A nanobody against a winged helix-turn-helix domain

A tyrosine sat in a loop near the end of the target chain, flanked by glycines and offering both an aromatic ring and an accessible backbone. It belonged to a winged helix-turn-helix domain-containing protein from Anaerobutyricum, and the binder was a 118-residue nanobody. Every structure here was modelled, and every effect on binding was a computational judgement of that model, never a measurement.

Target sequence: MEDTTKIIETIHGHPYYTNKQLAETFGVSLGTVHRRKVGIEKEQKRYGKYALISCGTNLYAYIDYDKYHKDLEDPVMRKHVPDYDPMQVAEACGYGKRVRMLK

Starting nanobody: QVQLQESGGGLVQAGGSLRLSCAASGSISRIFNMGWYRQAPGKEREFVAAILPFGLTNYADSVKGRFTISRDNAKNTVYLQMNSLKPEDTAVYYCAVTLVRGLDRGYWGQGTQVTVSS

Computed backbone of the complex, before any changes:
């Protein structure tokens, strides 16, 4: 029996998580996940057209937006937010090519 | 503060198996990534395997098919089953975790020695 919550593993090396998987992973309500997804959609220039698809949300985009959402909503602070780099996010997830020595 | 306690290292003959365990404890929030790295004398620490919530895994090419990573989220514990061990696998193996808050920061264990004799 195929589990549809796992149907999208990666697209171009990017994992996609369902709303329930995001809520459990980050310890937040489904309402919070919904608000983050609405924000990601408003930031299409940053995250691209395919950050949200019917079966899931690009995990790297979600992590980046969750980190920067307040700054992205503030016109002054927005100018200081680093460009989105999904490979840096992938490294933090243990999927990058470089090993970082964390102390 | 996060404490990582590794176990399961030791001496084994080539072709043998070992199972490493690492339990995270202390003042921890949600754990995101759990993984294993290794360092042989005179070499840089290298990635071995990592596992995300819901079981997405990644392995170094040198261990694919021989090593299996798994995690028990309820126990905050990660495991590394190492089969078909080779002398080249000899290293200190380090457990590493990242927390959902501060994903660019990780915590390391003290390491456990794995020695594979020919």
């Amino acid at each position: 029996m195929e589990d549809t919550t796992k149907i999208i593993e990666t697209i171009h090396g990017h994992p996609y998580y369902t709303n329930k998987q995001l809520a459990e992973t980050f310890g937040v309500s489904l309402g919070t996940v919904h608000r983050r997804k609405v924000g990601i959609e408003k930031e299409q220039k940053r995250y691209g057209k395919y950050a949200l698809i019917s079966c899931g949300t690009n995990l790297y985009a979600y992590i980046d937006y969750d980190k920067y959402h307040k700054d992205l909503e503030d016109p002054v602070m927005r100018k200081h937010v680093p460009d989105y780099d999904p490979m840096q996010v992938a490294e933090a997830c243990g999927y990058g090519k470089r090993v970082r020595m964390l102390k | 503060q996060v404490q990582l306690q590794e176990s399961g290292g030791g001496l084994v003959q080539a072709g043998g198996s070992l199972r490493l365990s690492c339990a995270a404890s202390g003042s921890i929030s949600r754990i995101f990534n759990m993984g294993w790295y290794r360092q042989a004398p005179g070499k840089e620490r290298e990635f071995v395997a990592a596992i995300l919530p819901f079981g997405l895994t990644n392995y170094a090419d040198s261990v694919k098919g021989r090593f299996t990573i798994s995690r028990d989220n309820a126990k905050n514990t990660v495991y590394l089953q190492m089969n078909s061990l080779k002398p080249e696998d000899t290293a200190v193996y380090y457990c590493a975790v990242t927390l959902v808050r501060g994903l660019d920061r990780g915590y390391w264990g003290q390491g456990t020695q794995v020695t594979v004799s020919s």

Numbering ran sequentially along each chain, with no antibody scheme. The tyrosine was the target's Tyr95, and the nanobody's CDR2 loop lay against it. CDR1 and CDR3 covered target residues Glu24 to Gly27, Ile63 and Cys93. Each swap below changed the nanobody, and each variant was compared with the parent, meaning the best design up to that point.

The first variant was p.Phe32Leu/p.Gly106Arg. Phe32 in CDR1 rested against the target's Thr25, Ile63 and Cys93, while Gly106 in CDR3 only grazed target Leu102. Probably, by the prediction, the pair left the nanobody binding more tightly, and it became the parent. Leu32 kept Ile63 and Cys93, and Arg106 brushed target Glu91 and Ala92. The pose shifted, bringing new backbone hydrogen bonds to target Tyr95 and Ala92. The smaller leucine may have let the loops settle, though neither swap was tested alone.

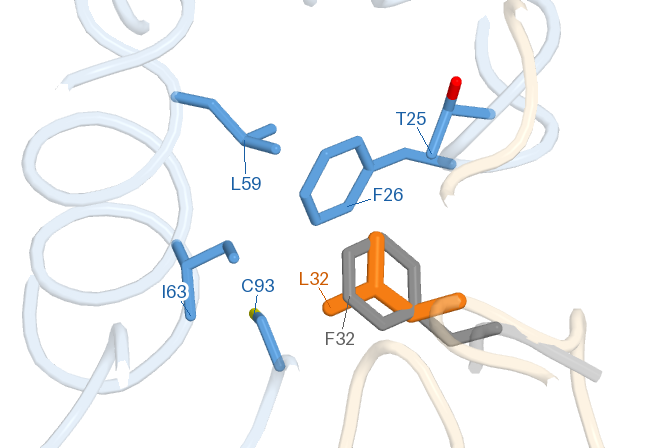
The p.Phe32Leu swap, with the old side chain gray, the new one orange, and target residues including Thr25, Ile63 and Cys93 blue. These views use one predicted model apiece and draw its polar contacts as dashes; the text counts only contacts that most of the models share.

Next came p.Ser29Phe/p.Asn33Ala, both in CDR1. Ser29 had no stable contact, and Asn33 touched the target's Cys93 and hydrogen-bonded to its backbone. If I had to sum up the prediction in a word, it was better, and both swaps were kept. Phe29 found no stable partner either, while Ala33 sat against target Gly94. The CDR2 hydrogen bonds to the target's Tyr95 passed to nanobody Thr57 and Asn58. A small side chain at 33 plausibly suited the close approach of that loop.

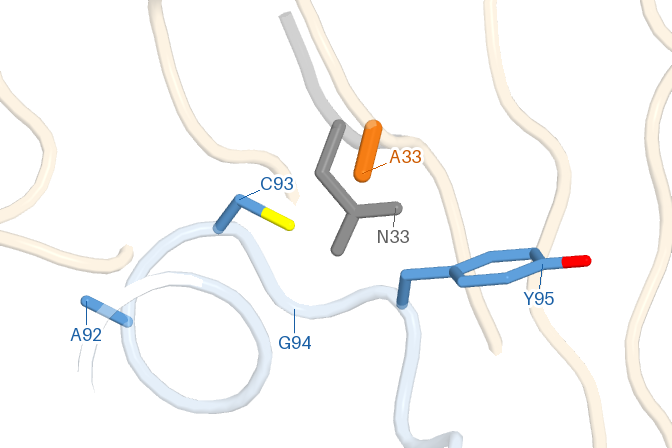
The p.Asn33Ala swap beside target Cys93, Gly94 and Tyr95.

In p.Asn58Asp/p.Val100Glu, the CDR2 asparagine had bonded to the backbone of target Tyr95 and touched Lys97, and the CDR3 valine had leaned on target Thr25 and Phe26. With these applied, predicted binding was sharply reduced. Asp58 still touched Tyr95 but lost the hydrogen bond, which an aspartate side chain normally cannot donate. Glu100 brought a negative charge against Phe26 and close to the target's Asp66, a likely second penalty.

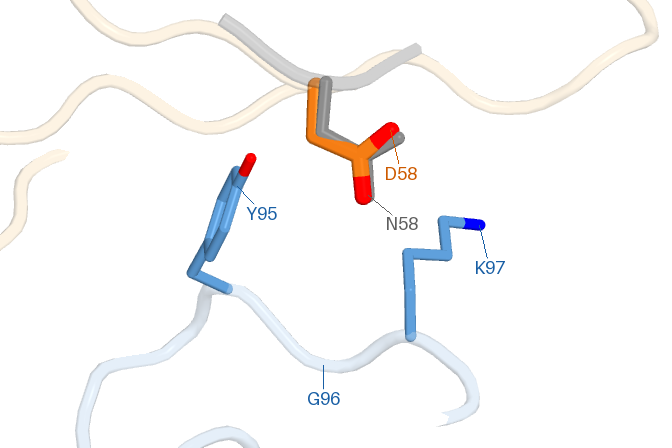
The p.Asn58Asp swap with target Tyr95, Gly96 and Lys97.

The variant p.Arg30Gly/p.Val100Ile changed that same valine along with a CDR1 arginine, which bonded to the backbone of target Glu24 and lay along Phe26 and Gly27. The modelled nanobody probably bound less tightly. Ile100 touched the target's Phe26 and Ile63, a reasonable setting for a hydrophobic side chain, but Gly30 merely skimmed Thr25. Losing the arginine's contacts seemed the likelier cost.

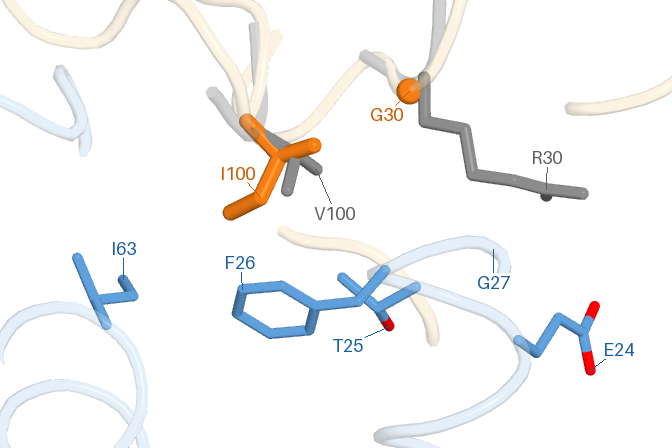
The p.Arg30Gly and p.Val100Ile swaps among target Glu24 to Gly27 and Ile63.

Then p.Asn58Asp/p.Arg101Lys revisited the asparagine at the target's Tyr95. Arg101 in CDR3 had a hydrogen bond to the backbone of target Phe26 and a salt bridge to Asp66. In a word, the computed result was worse. Asp58 again lost its hydrogen bond, and Lys101 held no lasting contact. Lysine kept the charge but presumably could not match the reach and bonding geometry of arginine.

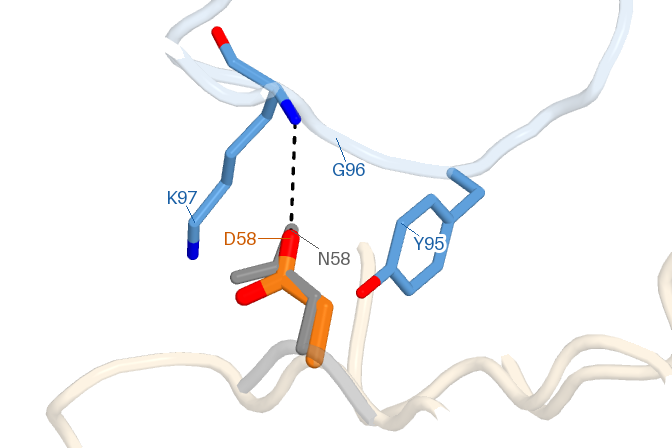
The p.Asn58Asp swap against the target's Tyr95 to Lys97 stretch.

With p.Arg30Lys/p.Thr98Asn, two backbone-binding residues changed: Arg30 at target Glu24, and CDR3's Thr98, which touched and bonded to target Cys93. Predicted binding was roughly maintained, and the parent stayed. Lys30 kept the Glu24 bond, while Asn98 still touched Cys93 and bonded to the backbone of neighbouring Ala92. Both replacements could donate hydrogen bonds, which may explain the tolerance.

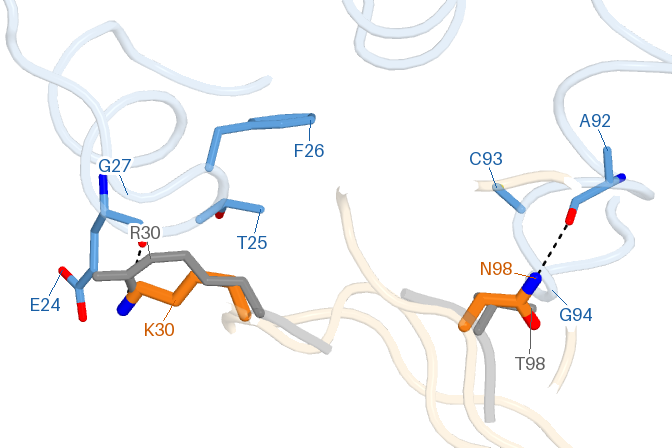
The p.Arg30Lys and p.Thr98Asn swaps near target Glu24, Ala92 and Cys93.

In p.Phe29Ser/p.Leu52Arg/p.Leu99Pro, only CDR2's Leu52 had a steady contact to begin with, against target Tyr95. The prediction was that the trio probably left the nanobody binding far less tightly. Arg52 still touched Tyr95, reached target Cys93 and hydrogen-bonded to Tyr60, while Ser29 and Pro99 stayed out of contact. The contacts alone did not explain the drop; a charge in a nonpolar spot or a proline constraining CDR3 might have.

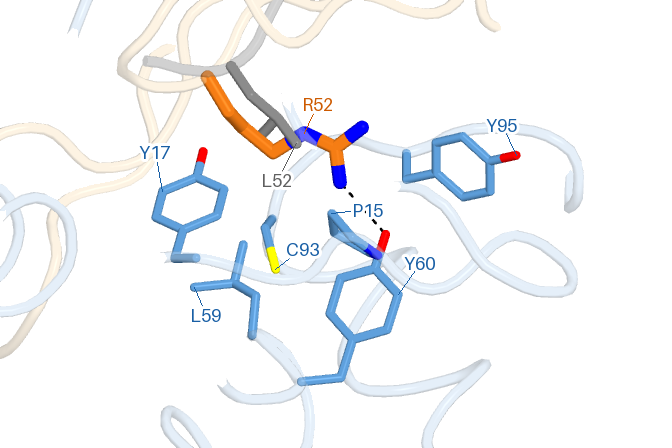
The p.Leu52Arg swap with target Tyr60, Cys93 and Tyr95.

The variant p.Thr98Ser/p.Arg106Leu altered CDR3 residues bonded to the backbones of target Cys93 and Glu91, respectively. My one word for the prediction was neutral, so neither swap was kept. Ser98 preserved the hydroxyl and its bond. Leu106 gave up Glu91 but settled against target Cys93 and Gly94, and nanobody Asp61 gained a salt bridge to target Lys97. The gains and losses apparently balanced.

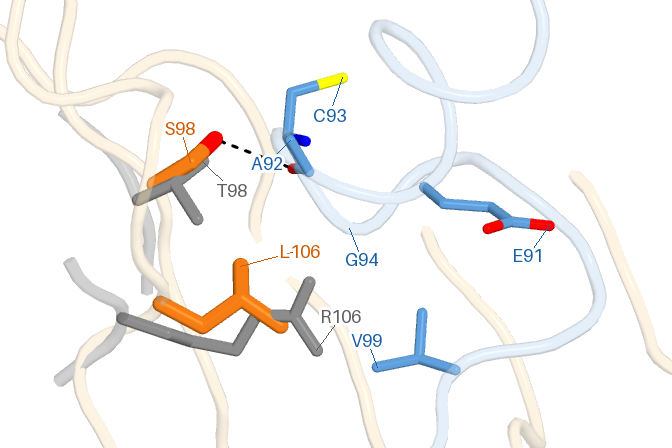
The p.Thr98Ser and p.Arg106Leu swaps along target Glu91 to Gly94.

For p.Leu56Val/p.Arg106Gly, the CDR2 leucine had spanned the target's Ile8, Thr10, Pro15 and Tyr95, and the arginine had held the Glu91 backbone. With both applied, binding was expected to be reduced. Val56 reached only Pro15 and Tyr95, Gly106 made just glancing contacts, and nanobody Asn58 lost its bond to Tyr95. Both side chains may simply have been too short.

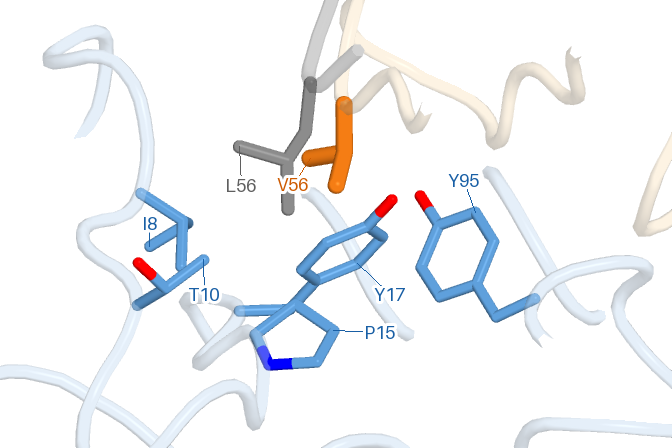
The p.Leu56Val swap with target Ile8, Thr10, Pro15 and Tyr95.

In p.Ala33Pro/p.Arg101Trp, the alanine had adjoined target Gly94, and the arginine had linked target Phe26 and Asp66. This probably left the modelled nanobody binding much less tightly. Pro33 touched target Cys93 instead, and Trp101 spread over Thr25, Phe26, Leu59, Ile63 and Cys93. The pose shifted, and nanobody Arg30 and Leu32 lost contacts. The bulky ring may have displaced its neighbours while sacrificing the arginine's polar bonds, though the proline could also have contributed.

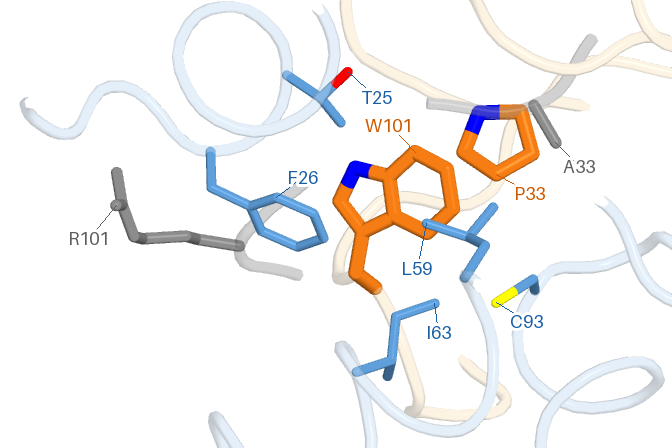
The p.Ala33Pro and p.Arg101Trp swaps near target Phe26, Ile63 and Cys93, with the old binder overlaid on the new pose.

The variant p.Pro53Leu/p.Val100Ile/p.Gly102Asp involved CDR2 and CDR3. Pro53 had a backbone hydrogen bond to target Tyr17, Val100 touched target Thr25 and Phe26, and Gly102 had no regular partner. Summed up in a word, the prediction was better, and this became the parent. Leu53 traded the bond for contact with Thr25, Ile100 added target Ile63, and Asp102 stayed unengaged. Nanobody Phe29 also met Phe26. Fuller hydrophobic coverage was a plausible reason, and it suggested that Gly30 had been the trouble in the earlier isoleucine variant.

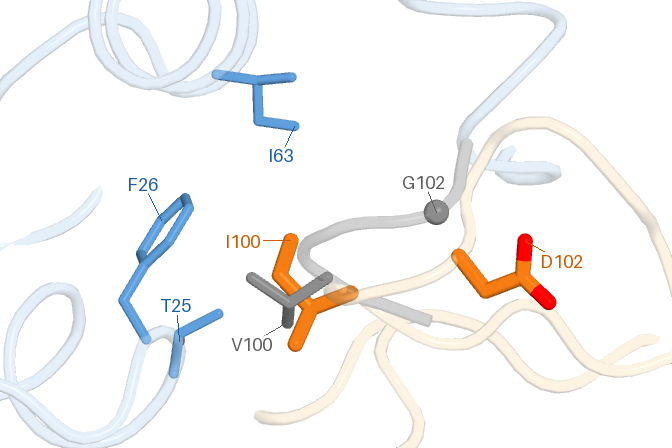
The p.Val100Ile and p.Gly102Asp swaps with target Thr25, Phe26 and Ile63.

Next, p.Leu32Phe/p.Leu56Pro replaced a leucine on target Cys93 and another across target Glu9, Thr10, Pro15 and Tyr95. With these in place, computed binding was reduced. Phe32 touched more of the target, adding Thr25, Leu59 and Ile63, but Pro56 retained only Pro15, and nanobody Asn58 lost a hydrogen bond to target Lys97. The lost reach at 56 probably mattered, and the extra aromatic contacts did not rescue the pair.

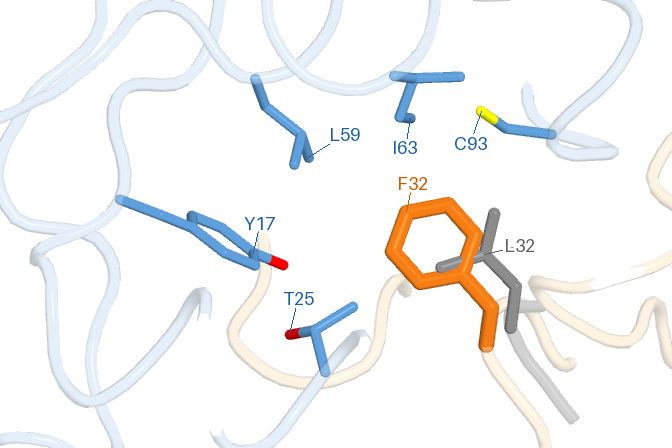
The p.Leu32Phe swap among target Thr25, Leu59, Ile63 and Cys93.

The swaps p.Leu32Gln/p.Ile100Val/p.Leu103Asn all concerned one patch. Leu32 touched the target's Cys93, Ile100 its Thr25, Phe26 and Ile63, and CDR3's Leu103 its Ile63 and Ala92. The nanobody was predicted to bind, in all likelihood, far less tightly. Gln32 made only faint contacts, and both Val100 and Asn103 let go of Ile63. Salt bridges formed to target Asp66 and Lys67 but apparently could not replace the hydrophobic cover.

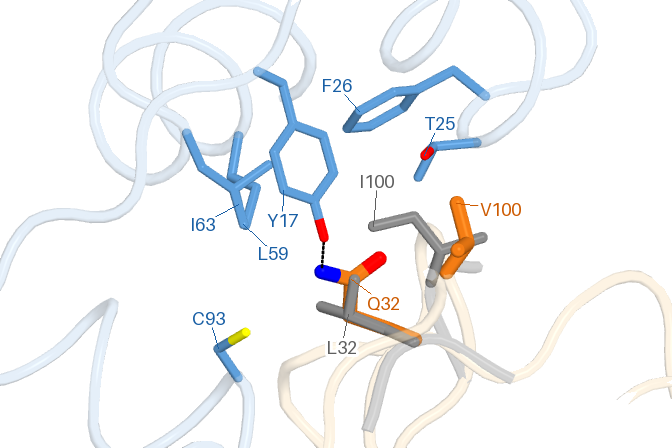
The p.Leu32Gln and p.Ile100Val swaps with target Thr25, Phe26, Ile63 and Cys93.

In p.Leu52Asp/p.Asn58Leu, the leucine had touched target Pro15 and Tyr95, and the asparagine had hydrogen-bonded to target Tyr95 and Lys97. The short verdict on predicted binding was much worse. Asp52 bonded to target Tyr17, and both new residues still touched Tyr95, but Leu58 made no hydrogen bonds and nanobody Thr57 lost its own. The pair seemed to put charge where a nonpolar group belonged and remove a donor where one was needed.

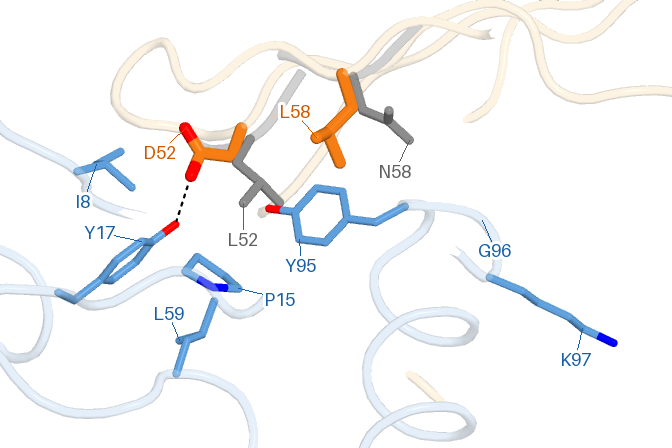
The p.Leu52Asp and p.Asn58Leu swaps around target Tyr17, Tyr95 and Lys97.

The variant p.Arg30Tyr/p.Thr98Leu returned to the residues bonded to the backbones of target Glu24 and Cys93. With it applied, expected binding was greatly reduced. Tyr30 bonded to Glu24, though no longer to its backbone, and Leu98 left Cys93 for target Val89. Nanobody Leu52 also lost contact with target Tyr95. Unlike serine or asparagine, leucine offered no side-chain donor at 98, which may have loosened the hold on this stretch.

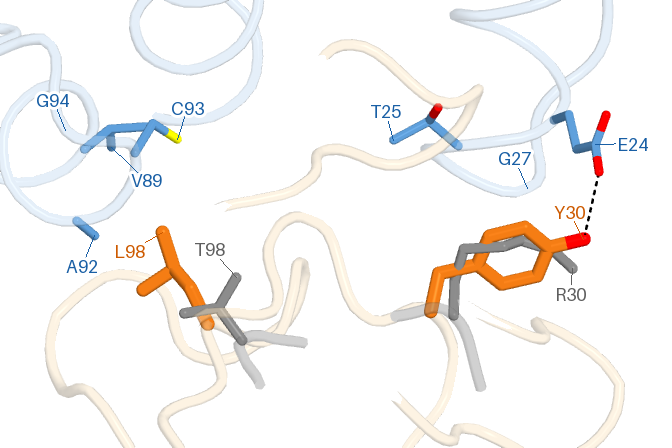
The p.Arg30Tyr and p.Thr98Leu swaps with target Glu24, Val89 and Cys93.

In p.Phe54Leu/p.Leu56Val, CDR2's Phe54 had lain against target Tyr17, Gln21 and Glu24, and Leu56 across target Glu9, Thr10, Pro15 and Tyr95. The pair probably left the modelled nanobody binding far less tightly. Leu54 kept the same neighbours, while Val56 touched target Ile8 and Tyr95 and made a backbone bond to the latter. The size of the loss was not obvious from the contacts, although two smaller side chains may have filled the surface less well.

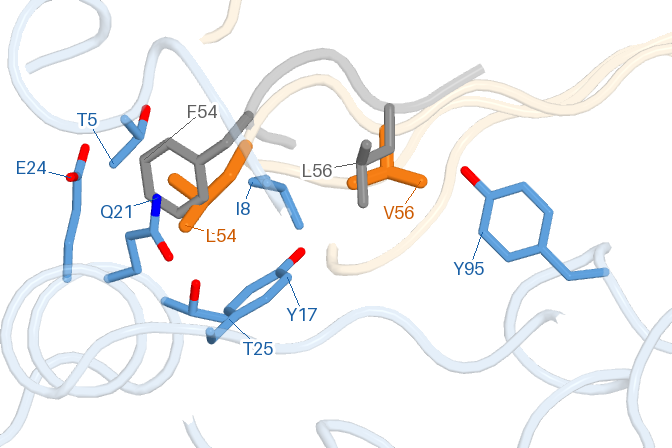
The p.Phe54Leu and p.Leu56Val swaps with target Ile8, Tyr17, Gln21, Glu24 and Tyr95.

The best design overall carried p.Ser29Phe/p.Phe32Leu/p.Asn33Ala/p.Pro53Leu/p.Val100Ile/p.Gly102Asp/p.Gly106Arg. It was predicted to bind far better than the starting nanobody, with a confidently modelled interface.

Final nanobody: QVQLQESGGGLVQAGGSLRLSCAASGSIFRILAMGWYRQAPGKEREFVAAILLFGLTNYADSVKGRFTISRDNAKNTVYLQMNSLKPEDTAVYYCAVTLIRDLDRRYWGQGTQVTVSS

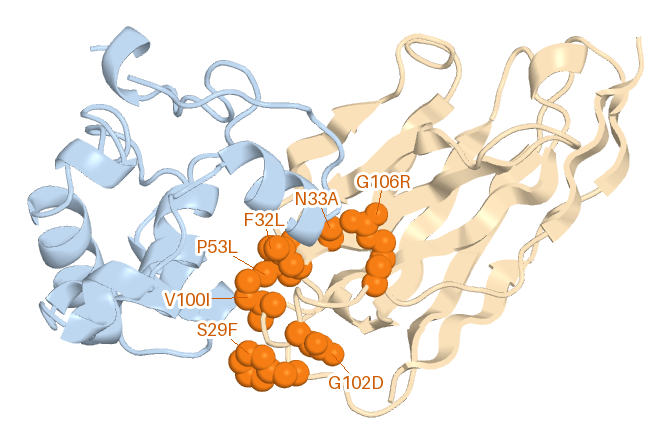
The final complex, with the target pale blue, the binder pale orange and side chains that differ from the start as orange spheres.

Since swaps always came in groups, the lessons for single positions remained inferences. Around the target's Pro15, Tyr17 and Tyr95, the predictions favored nanobody leucines at 52 and 56 and phenylalanine at 54. Over the target's Thr25, Phe26, Ile63 and Cys93, they favored aliphatic residues at nanobody positions 32, 53, 100 and 103, with a small alanine at 33 beside target Gly94.

They also favored side chains that could donate hydrogen bonds to the target's backbone: arginine or lysine at 30 for Glu24, asparagine at 58 for Tyr95, a small polar residue at 98 for Ala92 or Cys93, and arginine at 101 for Phe26. Position 106 accepted arginine or leucine. The things to avoid, by these predictions, were charge at 52 or 100, polar residues at 32 and 103, a shorter side chain at 56, new prolines in the loops, and swaps that removed the donors at 30, 58 or 98.